# Mutational analysis of a minibinder against Cutibacterium acnes oligoribonuclease

The target is the oligoribonuclease of Cutibacterium acnes, an enzyme that degrades very short RNA fragments to single nucleotides. The binding site comprises an acidic pocket, a hydrophobic patch beside it, and a helical flank that mixes basic and nonpolar side chains.

Target sequence: MLVWIDCEMTGLDLAHDGLIEVAALVTDGQLNVQGEGVDVIIKPEPQWLDHMNDFVRNMHTTSGLLAELDKGLTMAQAQDQVLDYIRTYVPQAGKAPLAGNTIGTDRSFLAKDMPKLESYVHYRNVDVSSIKELARRWYPRAFGHSPEKQGNHRALADIQESIEELMYWREVLMVPSPGPETTRCDEIAAKYQGFLTGAGRD

Starting design, a helical minibinder of 83 residues: MRFYKELLEDLRSGIDLAREIYEDAEREGYEKAARKADYYYRRLKDILEKVLSGKYSPEIAARKHREAIAIYLALIEIKERGE

Here is the predicted structure of the unmutated complex.
Amino acid sequence: MLVWIDCEMTGLDLAHDGLIEVAALVTDGQLNVQGEGVDVIIKPEPQWLDHMNDFVRNMHTTSGLLAELDKGLTMAQAQDQVLDYIRTYVPQAGKAPLAGNTIGTDRSFLAKDMPKLESYVHYRNVDVSSIKELARRWYPRAFGHSPEKQGNHRALADIQESIEELMYWREVLMVPSPGPETTRCDEIAAKYQGFLTGAGRD
Amino acid sequence: MRFYKELLEDLRSGIDLAREIYEDAEREGYEKAARKADYYYRRLKDILEKVLSGKYSPEIAARKHREAIAIYLALIEIKERGE
């Protein structure tokens, strides 16, 4: 199982910004979605709103998120609701990796504002943006033609687009499952064993 | 925040690539490639400044994001041709 999370914040400054929306979707290892997910809105601290720059403010106004903040949950209530959904499909803590785009940023904000949620997922990330970074370097045509995103700027819809992006990378960049035969895998492994370290050469 | 993060990442990546191509083209004496890379560098820097200063609506920023991707592909073509 993978736990997909997307966070909306008042900005990207960990010291002065905070979480205002958190969505989660669980998938299996083949990217089949489990359940309907969860999307919670969090009432912000006033100082987070004061720190929000004009671009971010316009984005949250356009998405409708800014207008919903007055009815947001407390951080604790929001965290518990997200965990209730995740536990339904991932009953053991520390088992499912955290997935998303540039998910390390989201994880940092979760560690600050929702530490129970952050610690419930496995410490390993599945970061779609890491695959995008390699595609940009090694496969620029595939990078430039990736699926256009609708720019909804809401957390649950953004998760669905992140999963779609990973489906695209899997099809365009990866050999089809089950991949090469054992003999071919052994040949390739032998090519790179000690390639940089020199281990096994003299 | 995914869009905003990606917009910033893709702009900065294009800026870095344009700088790399400019420096390589200057070293190799490829004047046409150097001029094109300098133009794209300045264009991407201008877009980034306007994003950070809040001058673009989300709709305009999405168009600028698509422009940044197109510039990135053009820079890759320049790098591959070595002119």
């Amino acid at each position: 199982m993978l736990v997909w999370i997307d966070c909306e914040m008042t900005g990207l400054d960990l010291a002065h910004d905070g979480l205002i929306e958190v969505a989660a979707l669980v998938t299996d290892g083949q990217l089949n979605v489990q359940g309907e997910g969860v999307d919670v809105i969090i009432k912000p601290e006033p100082q987070w709103l004061d720190h929000m720059n004009d671009f971010v403010r316009n984005m949250h106004t356009t998405s409708g998120l800014l207008a919903e903040l007055d009815k947001g949950l407390t951080m604790a209530q929001a965290q518990d609701q997200v965990l209730d959904y995740i536990r339904t499909y991932v009953p053991q803590a520390g088992k499912a990796p955290l997935a998303g785009n540039t998910i390390g940023t989201d994880r940092s904000f979760l560690a600050k504002d929702m530490p129970k949620l952050e610690s419930y997922v496995h410490y390993r990330n599945v970061d779609v943006s890491s695959i995008k970074e390699l595609a940009r370097r090694w496969y620029p045509r595939a990078f430039g033609h990736s699926p256009e995103k609708q720019g909804n700027h809401r957390a649950l819809a953004d998760i669905q687009e992140s999963i779609e992006e990973l489906m695209y990378w899997r099809e365009v960049l990866m050999v089809p499952s089950p991949g090469p035969e054992t003999t071919r895998c052994d040949e390739i492994a032998a090519k790179y064993q000690g390639f940089l370290t020199g281990a096994g050469r003299d | 925040m995914r869009f905003y993060k990606e917009l910033l990442e893709d702009l900065r990546s294009g800026i870095d690539l344009a700088r790399e191509i400019y420096e390589d083209a200057e070293r190799e004496g490829y004047e046409k490639a150097a001029r094109k890379a300098d133009y794209y560098y300045r264009r991407l820097k201008d877009i980034l400044e306007k994003v950070l200063s809040g001058k673009y609506s989300p709709e305009i920023a999405a168009r600028k994001h698509r422009e940044a991707i197109a510039i990135y592909l053009a820079l890759i073509e320049i790098k591959e041709r070595g002119e």

All structures and outcomes described here are computed predictions, and none has been measured experimentally.

In the starting complex, binder Met1 lies against target Glu8, Met9, Gly11, Leu12 and Val56. On the binder's first helix, Arg2 pairs with target Asp158 and Glu161, and Lys5 with target Asp106. Its third helix runs from target Phe55 to target Pro140 and Phe143. Each variant is made from, and compared with, the incumbent, meaning the best design so far. Residues belong to the binder unless identified as the target's.

1. With glutamine in place of Ala62, methionine in place of Leu73 and leucine in place of Lys79, the variant ranks level with the starting design. All three lie on the third helix. Gln62 gains hydrogen bonds to the backbone of target Lys149 and Gln150, Met73 meets target Gly144 as leucine does, and position 79 has no steady partner. Contacts lost by Tyr4 and Lys5 may offset the gain.

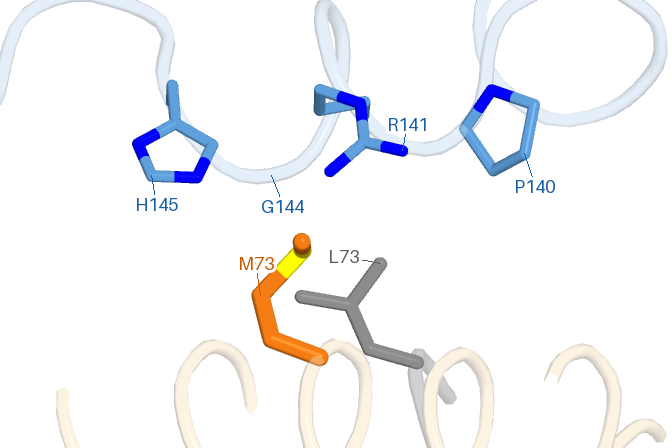
Methionine (orange) in place of Leu73 (gray), with target Pro140, Arg141, Gly144 and His145 in blue. Each close-up shows one of several predicted models, with close polar atoms joined by dashes; the text goes by what most predictions agree on, which may be fewer bonds.

2. Lysine in place of Ile15, together with glutamine in place of Ala62, leaves the ranking essentially unchanged. Neither side chain at position 15, on the first helix, holds a steady contact. Gln62 again bonds to the target backbone, but the hydrogen bonds from Lys5 to target Asn101 and from Glu9 to target Thr102 disappear.

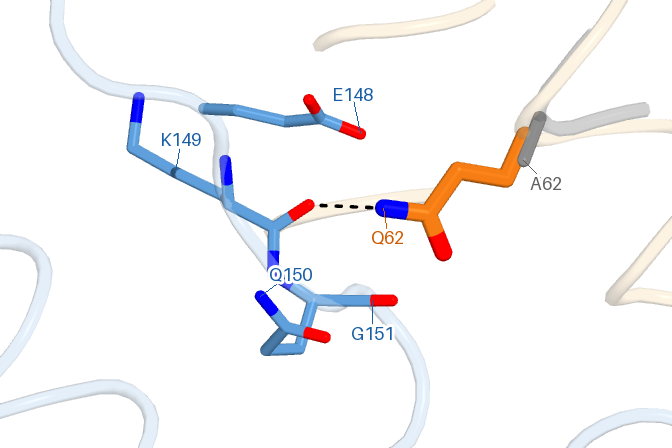
Glutamine in place of Ala62, beside target Glu148, Lys149, Gln150 and Gly151.

3. Asparagine in place of Arg2 weakens the modelled interaction. The shorter, neutral side chain hydrogen-bonds to target Asp6 and Ser162 but gives up the salt bridges to target Asp158 and Glu161. The new bonds appear insufficient compensation in this acidic pocket.

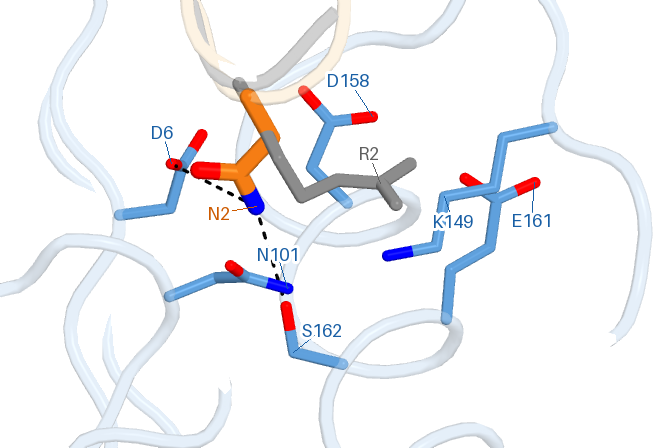
Asparagine in place of Arg2, among target Asp6, Asp158, Glu161 and Ser162.

4. A variant carrying aspartate in place of Arg2 and glutamine in place of Ser13 ranks lower. Asp2 loses both salt bridges and brings negative charge near target Asp6 and Asp106. Further along the helix, Gln13 hydrogen-bonds to target Glu133 and Arg136, but the binder shifts and Met1 parts from target Met9, Gly11 and Leu12. Repulsion may contribute, although the two mutations cannot be separated here.

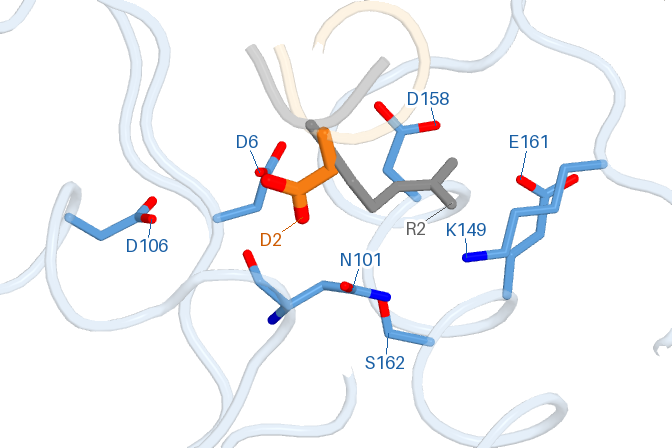
Aspartate in place of Arg2, with target Asp6, Asp106, Asp158 and Glu161.

5. Tyrosine in place of Ile69 makes no appreciable difference to the rank. The ring preserves this third-helix contact with target Phe143 and extends it to target Gly144, while Glu6 loses its salt bridge to target Lys149. The position seems to accept extra bulk without benefiting from it.

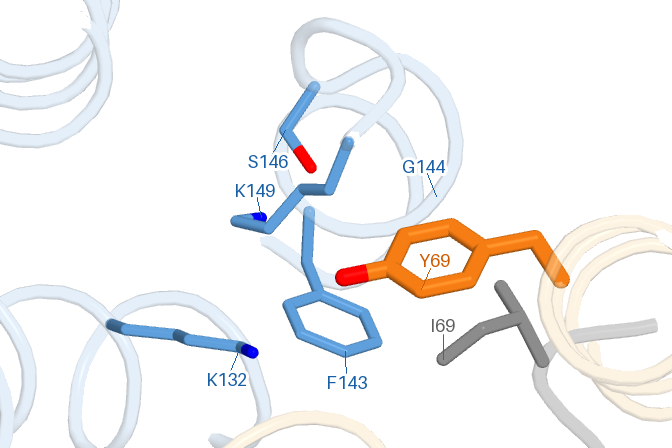
Tyrosine in place of Ile69, near target Phe143, Gly144 and Lys149.

6. With aspartate in place of Arg2 and methionine in place of Tyr56, the ranking holds steady. Asp2 again sits near target Asp6 and Asp106, and loop residue 56 only grazes target Phe55 in either form. This time Met1 gains a backbone hydrogen bond to target Cys7 and a contact with target Met59. The contacts do not clearly explain the tolerance, but reversing the charge at position 2 evidently does not always cost rank.

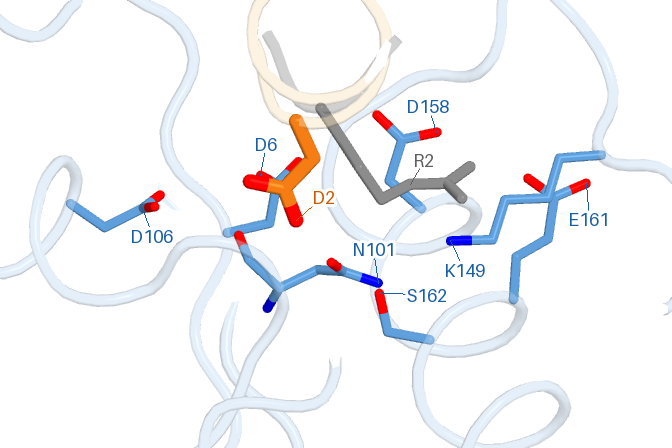
Aspartate in place of Arg2, surrounded by target Asp6, Asn101, Asp106 and Asp158.

7. Glutamate in place of Tyr72 ranks slightly higher, and this variant becomes the incumbent. On the third helix, tyrosine hydrogen-bonds to the backbone of target Arg136, whereas glutamate forms a salt bridge with its side chain and still touches target Phe143. Charge pairing plausibly helps, as may new links from Met1 to target Cys7 and from Glu6 to target Lys132.

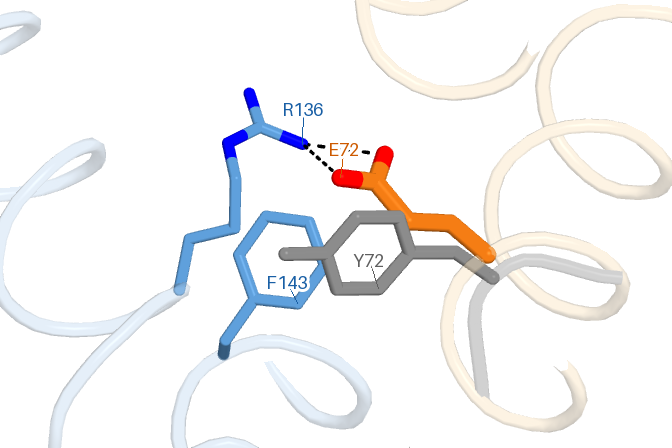
Glutamate in place of Tyr72, with target Arg136 and Phe143.

8. The modelled interaction is about as strong with arginine in place of Lys5. Arginine keeps the salt bridge to target Asp106 and lies against the same target residues, Leu12, Thr102 and Thr105. Either long, basic side chain appears to suit the position, and Lys5 stays.

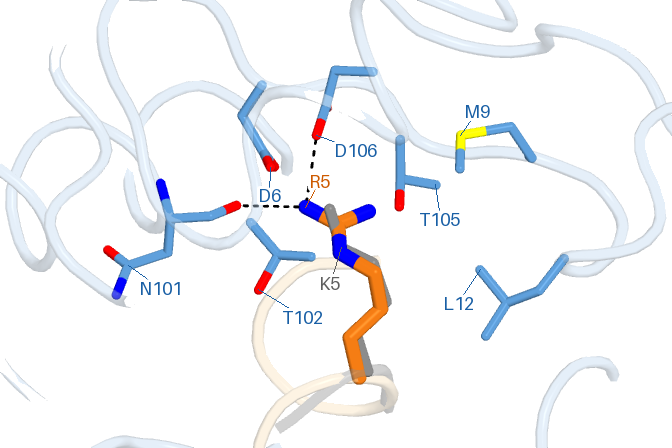
Arginine in place of Lys5, among target Leu12, Asn101, Thr102, Thr105 and Asp106.

9. Phenylalanine in place of Tyr56 ranks alongside the incumbent and is not kept. Tyrosine skims target Phe55 and Asn58, and phenylalanine only the latter, so the hydroxyl probably contributes little from this peripheral loop.

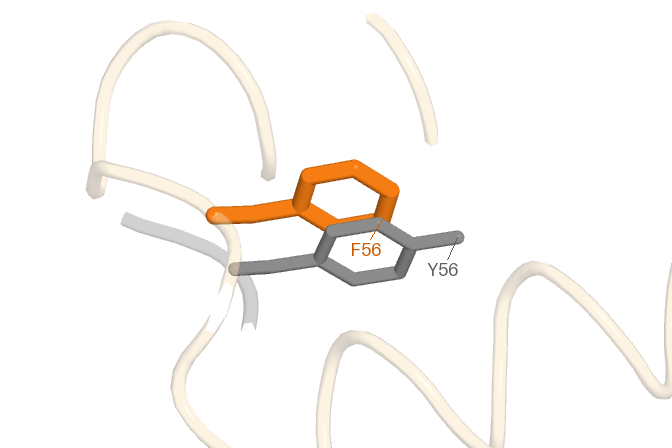
Phenylalanine in place of Tyr56, with no target residue near enough to be shown.

10. Glutamine in place of Ala62, now alone, strengthens the modelled interaction and is carried forward with Glu72. Alanine has no lasting contact, whereas the longer amide reaches the backbone of target Lys149 and Gln150. These hydrogen bonds probably underlie the gain. They also form in variants 1 and 2 without raising the rank, so their value appears to depend on the rest of the sequence.

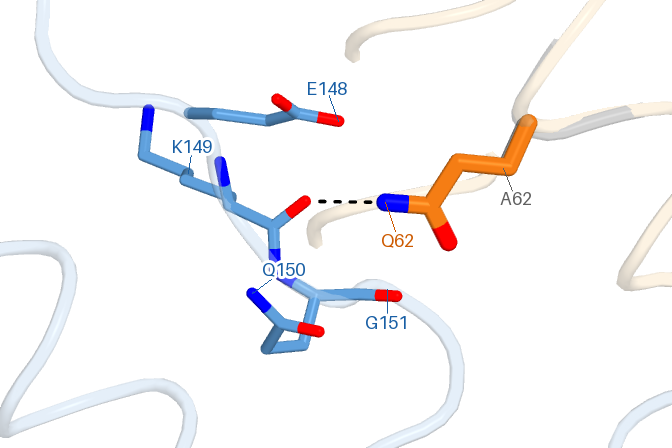
Glutamine in place of Ala62, next to target residues Glu148 to Gly151.

11. Combining aspartate in place of Ser57 with tyrosine in place of Glu72 lowers the rank. Loop residue 57 remains in marginal contact with target Asn58. Tyr72 trades the salt bridge with target Arg136 for its former backbone hydrogen bond, and Lys5 loses its bonds to the backbone of target Asn101 and Thr102. The result agrees with variant 7, though Asp57 may share responsibility.

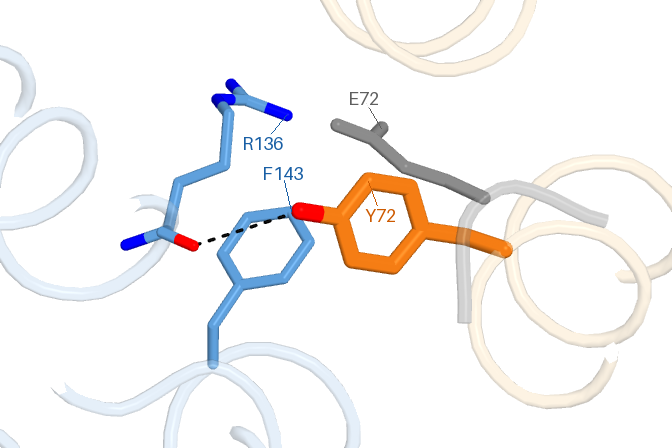
Tyrosine in place of Glu72, beside target Arg136 and Phe143.

12. The modelled interaction gets weaker with leucine in place of Arg66. Leucine reaches target Glu148 from the third helix but cannot form arginine's salt bridge, which suggests that this acidic loop residue is better met by a positive charge than by a nonpolar surface.

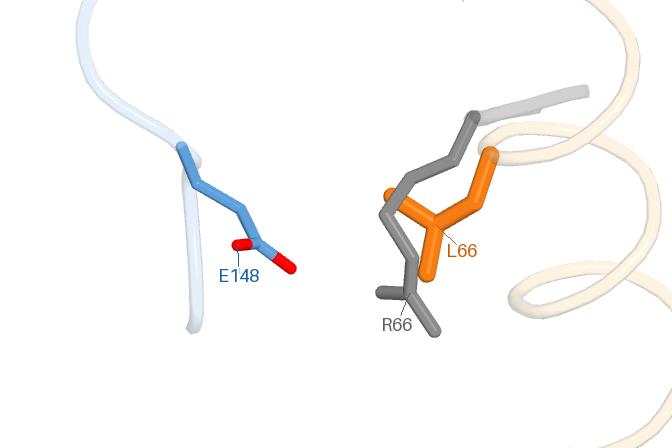
Leucine in place of Arg66, with target Glu148.

13. Leucine in place of Phe3 and threonine in place of Glu59 together rank higher, and both enter the incumbent. Where Phe3 only brushes target Phe55, Leu3 settles against target Phe55 and Met59, and Leu7, a turn along the first helix, also meets that phenylalanine. Position 59 of the binder, on the third helix, has no steady contact before or after. A closer fit to the hydrophobic patch is the likelier explanation, but neither mutation is tested alone.

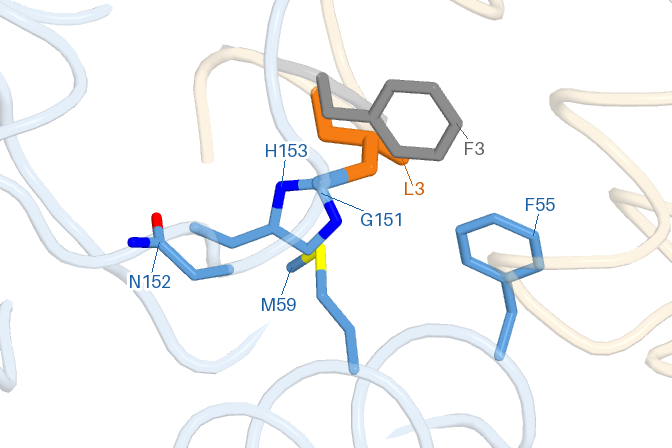
Leucine in place of Phe3, near target Phe55, Met59, Gly151 and His153.

14. Tyrosine in place of His65 leaves the rank much as it was. Histidine at this third-helix position has no steady partner, and tyrosine adds a hydrogen bond to target Arg136. That bond is not enough to displace the incumbent.

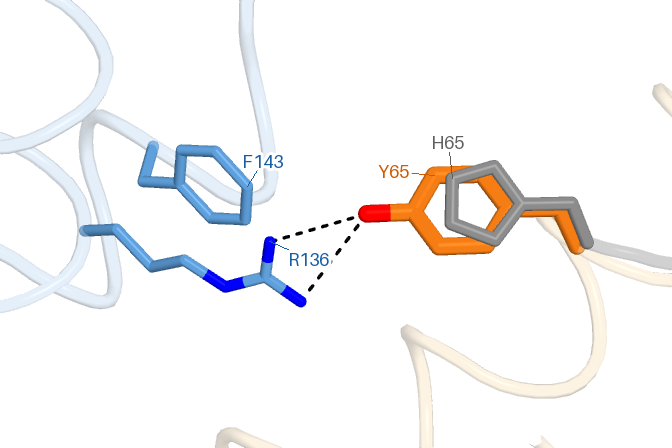
Tyrosine in place of His65, with target Arg136 and Phe143.

15. With tyrosine in place of His65, phenylalanine in place of Glu72 and methionine in place of Leu73, the modelled interaction gets slightly stronger, and all three are kept. Phe72 gives up the salt bridge to target Arg136 and rests on target Pro140 and Phe143, while Asp10 and Ser13 form new bonds with that arginine. Met73 lies against target Arg141 and Gly144, where leucine meets target Pro140 and Arg141, and Tyr65 makes only glancing contact. The combination may add nonpolar packing while keeping the target's arginine paired, but no single mutation can be credited.

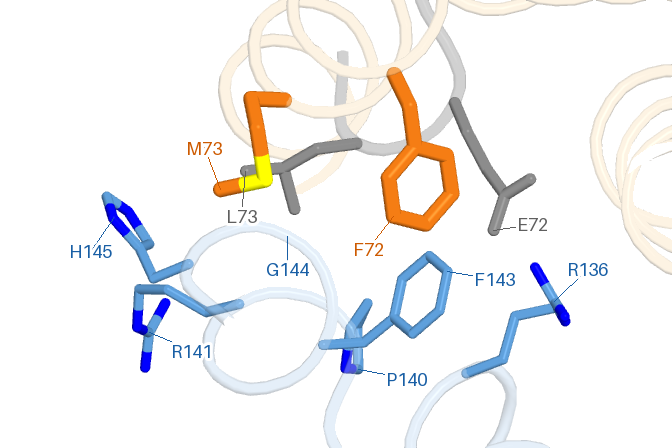
Methionine in place of Leu73 and phenylalanine in place of Glu72, with target Arg136, Pro140, Arg141, Phe143 and Gly144.

16. Leucine in place of Met1 ranks lower. The terminal backbone keeps its hydrogen bonds to target Cys7 and Glu8, but the residue stops packing against target Glu8 and touches target Met59, which Tyr4 no longer reaches. The flexible, unbranched methionine may fit this recess better than a branched side chain.

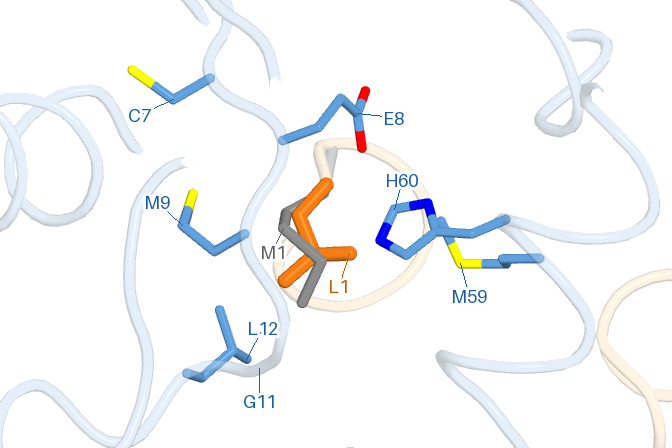
Leucine in place of Met1, among target Cys7, Glu8, Met9, Leu12 and Met59.

17. Methionine in place of Leu8 gives a weaker modelled interaction. This first-helix leucine has only a faint contact with target Leu12, and methionine has no steady one, so the local contacts explain little. The cost may be indirect, since Arg2 loses its salt bridge to target Asp158, Leu3 its contact with target Phe55, and Lys5 its contact with target Thr105.

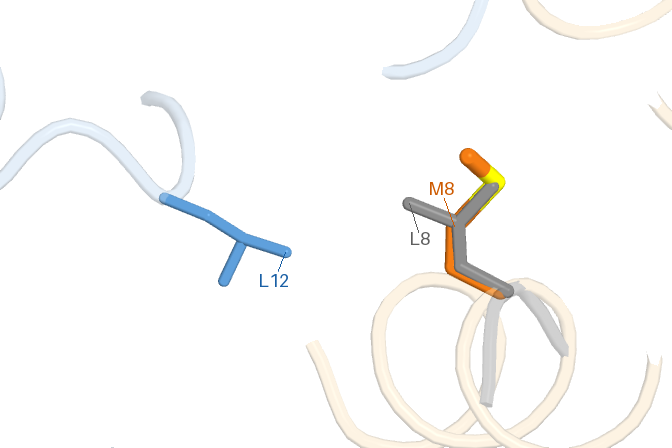
Methionine in place of Leu8, with target Leu12.

18. A variant with valine in place of Leu8 and leucine in place of Met73 ranks on a par with the incumbent, which is retained. Leu73 keeps target Gly144 and exchanges target Arg141 for target His145. As in variant 17, position 8 loses touch with target Leu12 and Leu3 with target Phe55, so those losses alone are unlikely to explain the earlier decline.

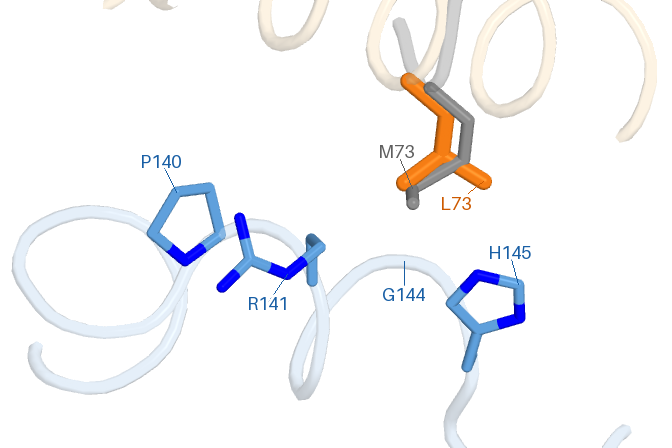
Leucine in place of Met73, beside target Pro140, Arg141, Gly144 and His145.

The best design overall is variant 15, which ranks far higher than the starting design. It differs from the start in carrying Leu3, Thr59, Gln62, Tyr65, Phe72 and Met73, and its interface is predicted with confidence.

Final sequence: MRLYKELLEDLRSGIDLAREIYEDAEREGYEKAARKADYYYRRLKDILEKVLSGKYSPTIAQRKYREAIAIFMALIEIKERGE

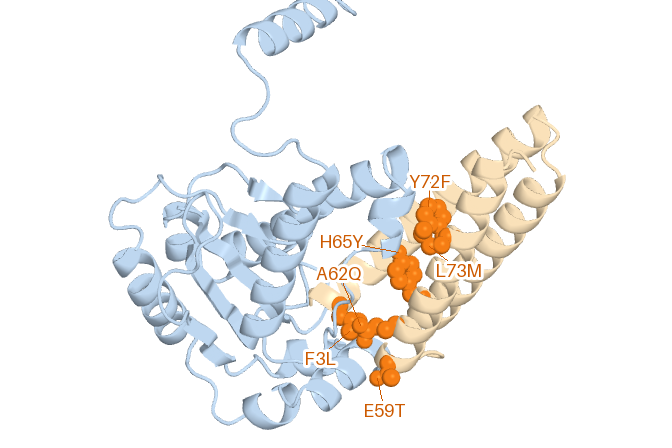
The whole final complex, with the target in pale blue, the binder in pale orange and the side chains that differ from the start as orange spheres.

The predictions favor a binder whose amino terminus is seated against target residues Cys7 to Leu12, with methionine at position 1. Basic side chains suit the adjacent acidic pocket: lysine or arginine at position 5 for target Asp106, and arginine at position 2 for target Asp158 and Glu161, although aspartate there is tolerated in one combination. Leu3, which arrives as one of a pair of mutations, joins Tyr4 in covering target Phe55 and Met59. The acidic Glu6 and Asp10 between them meet target Lys132, Arg136 and Lys149.

On the third helix, the predictions favor arginine at position 66 opposite target Glu148, and hydrophobic residues at 69, 73 and 76 along target Pro140 to Gly144, with some latitude at 69 and 73. Position 72 can offer glutamate to target Arg136 or, alongside Tyr65 and Met73, phenylalanine to target Pro140 and Phe143. Glutamine at 62 helps in the Glu72 background, though its bonds to the target backbone are not steady contacts in the final complex. The mutations to avoid, each predicted to weaken the interaction on its own, are leucine at 1, asparagine at 2, methionine at 8 and leucine at 66.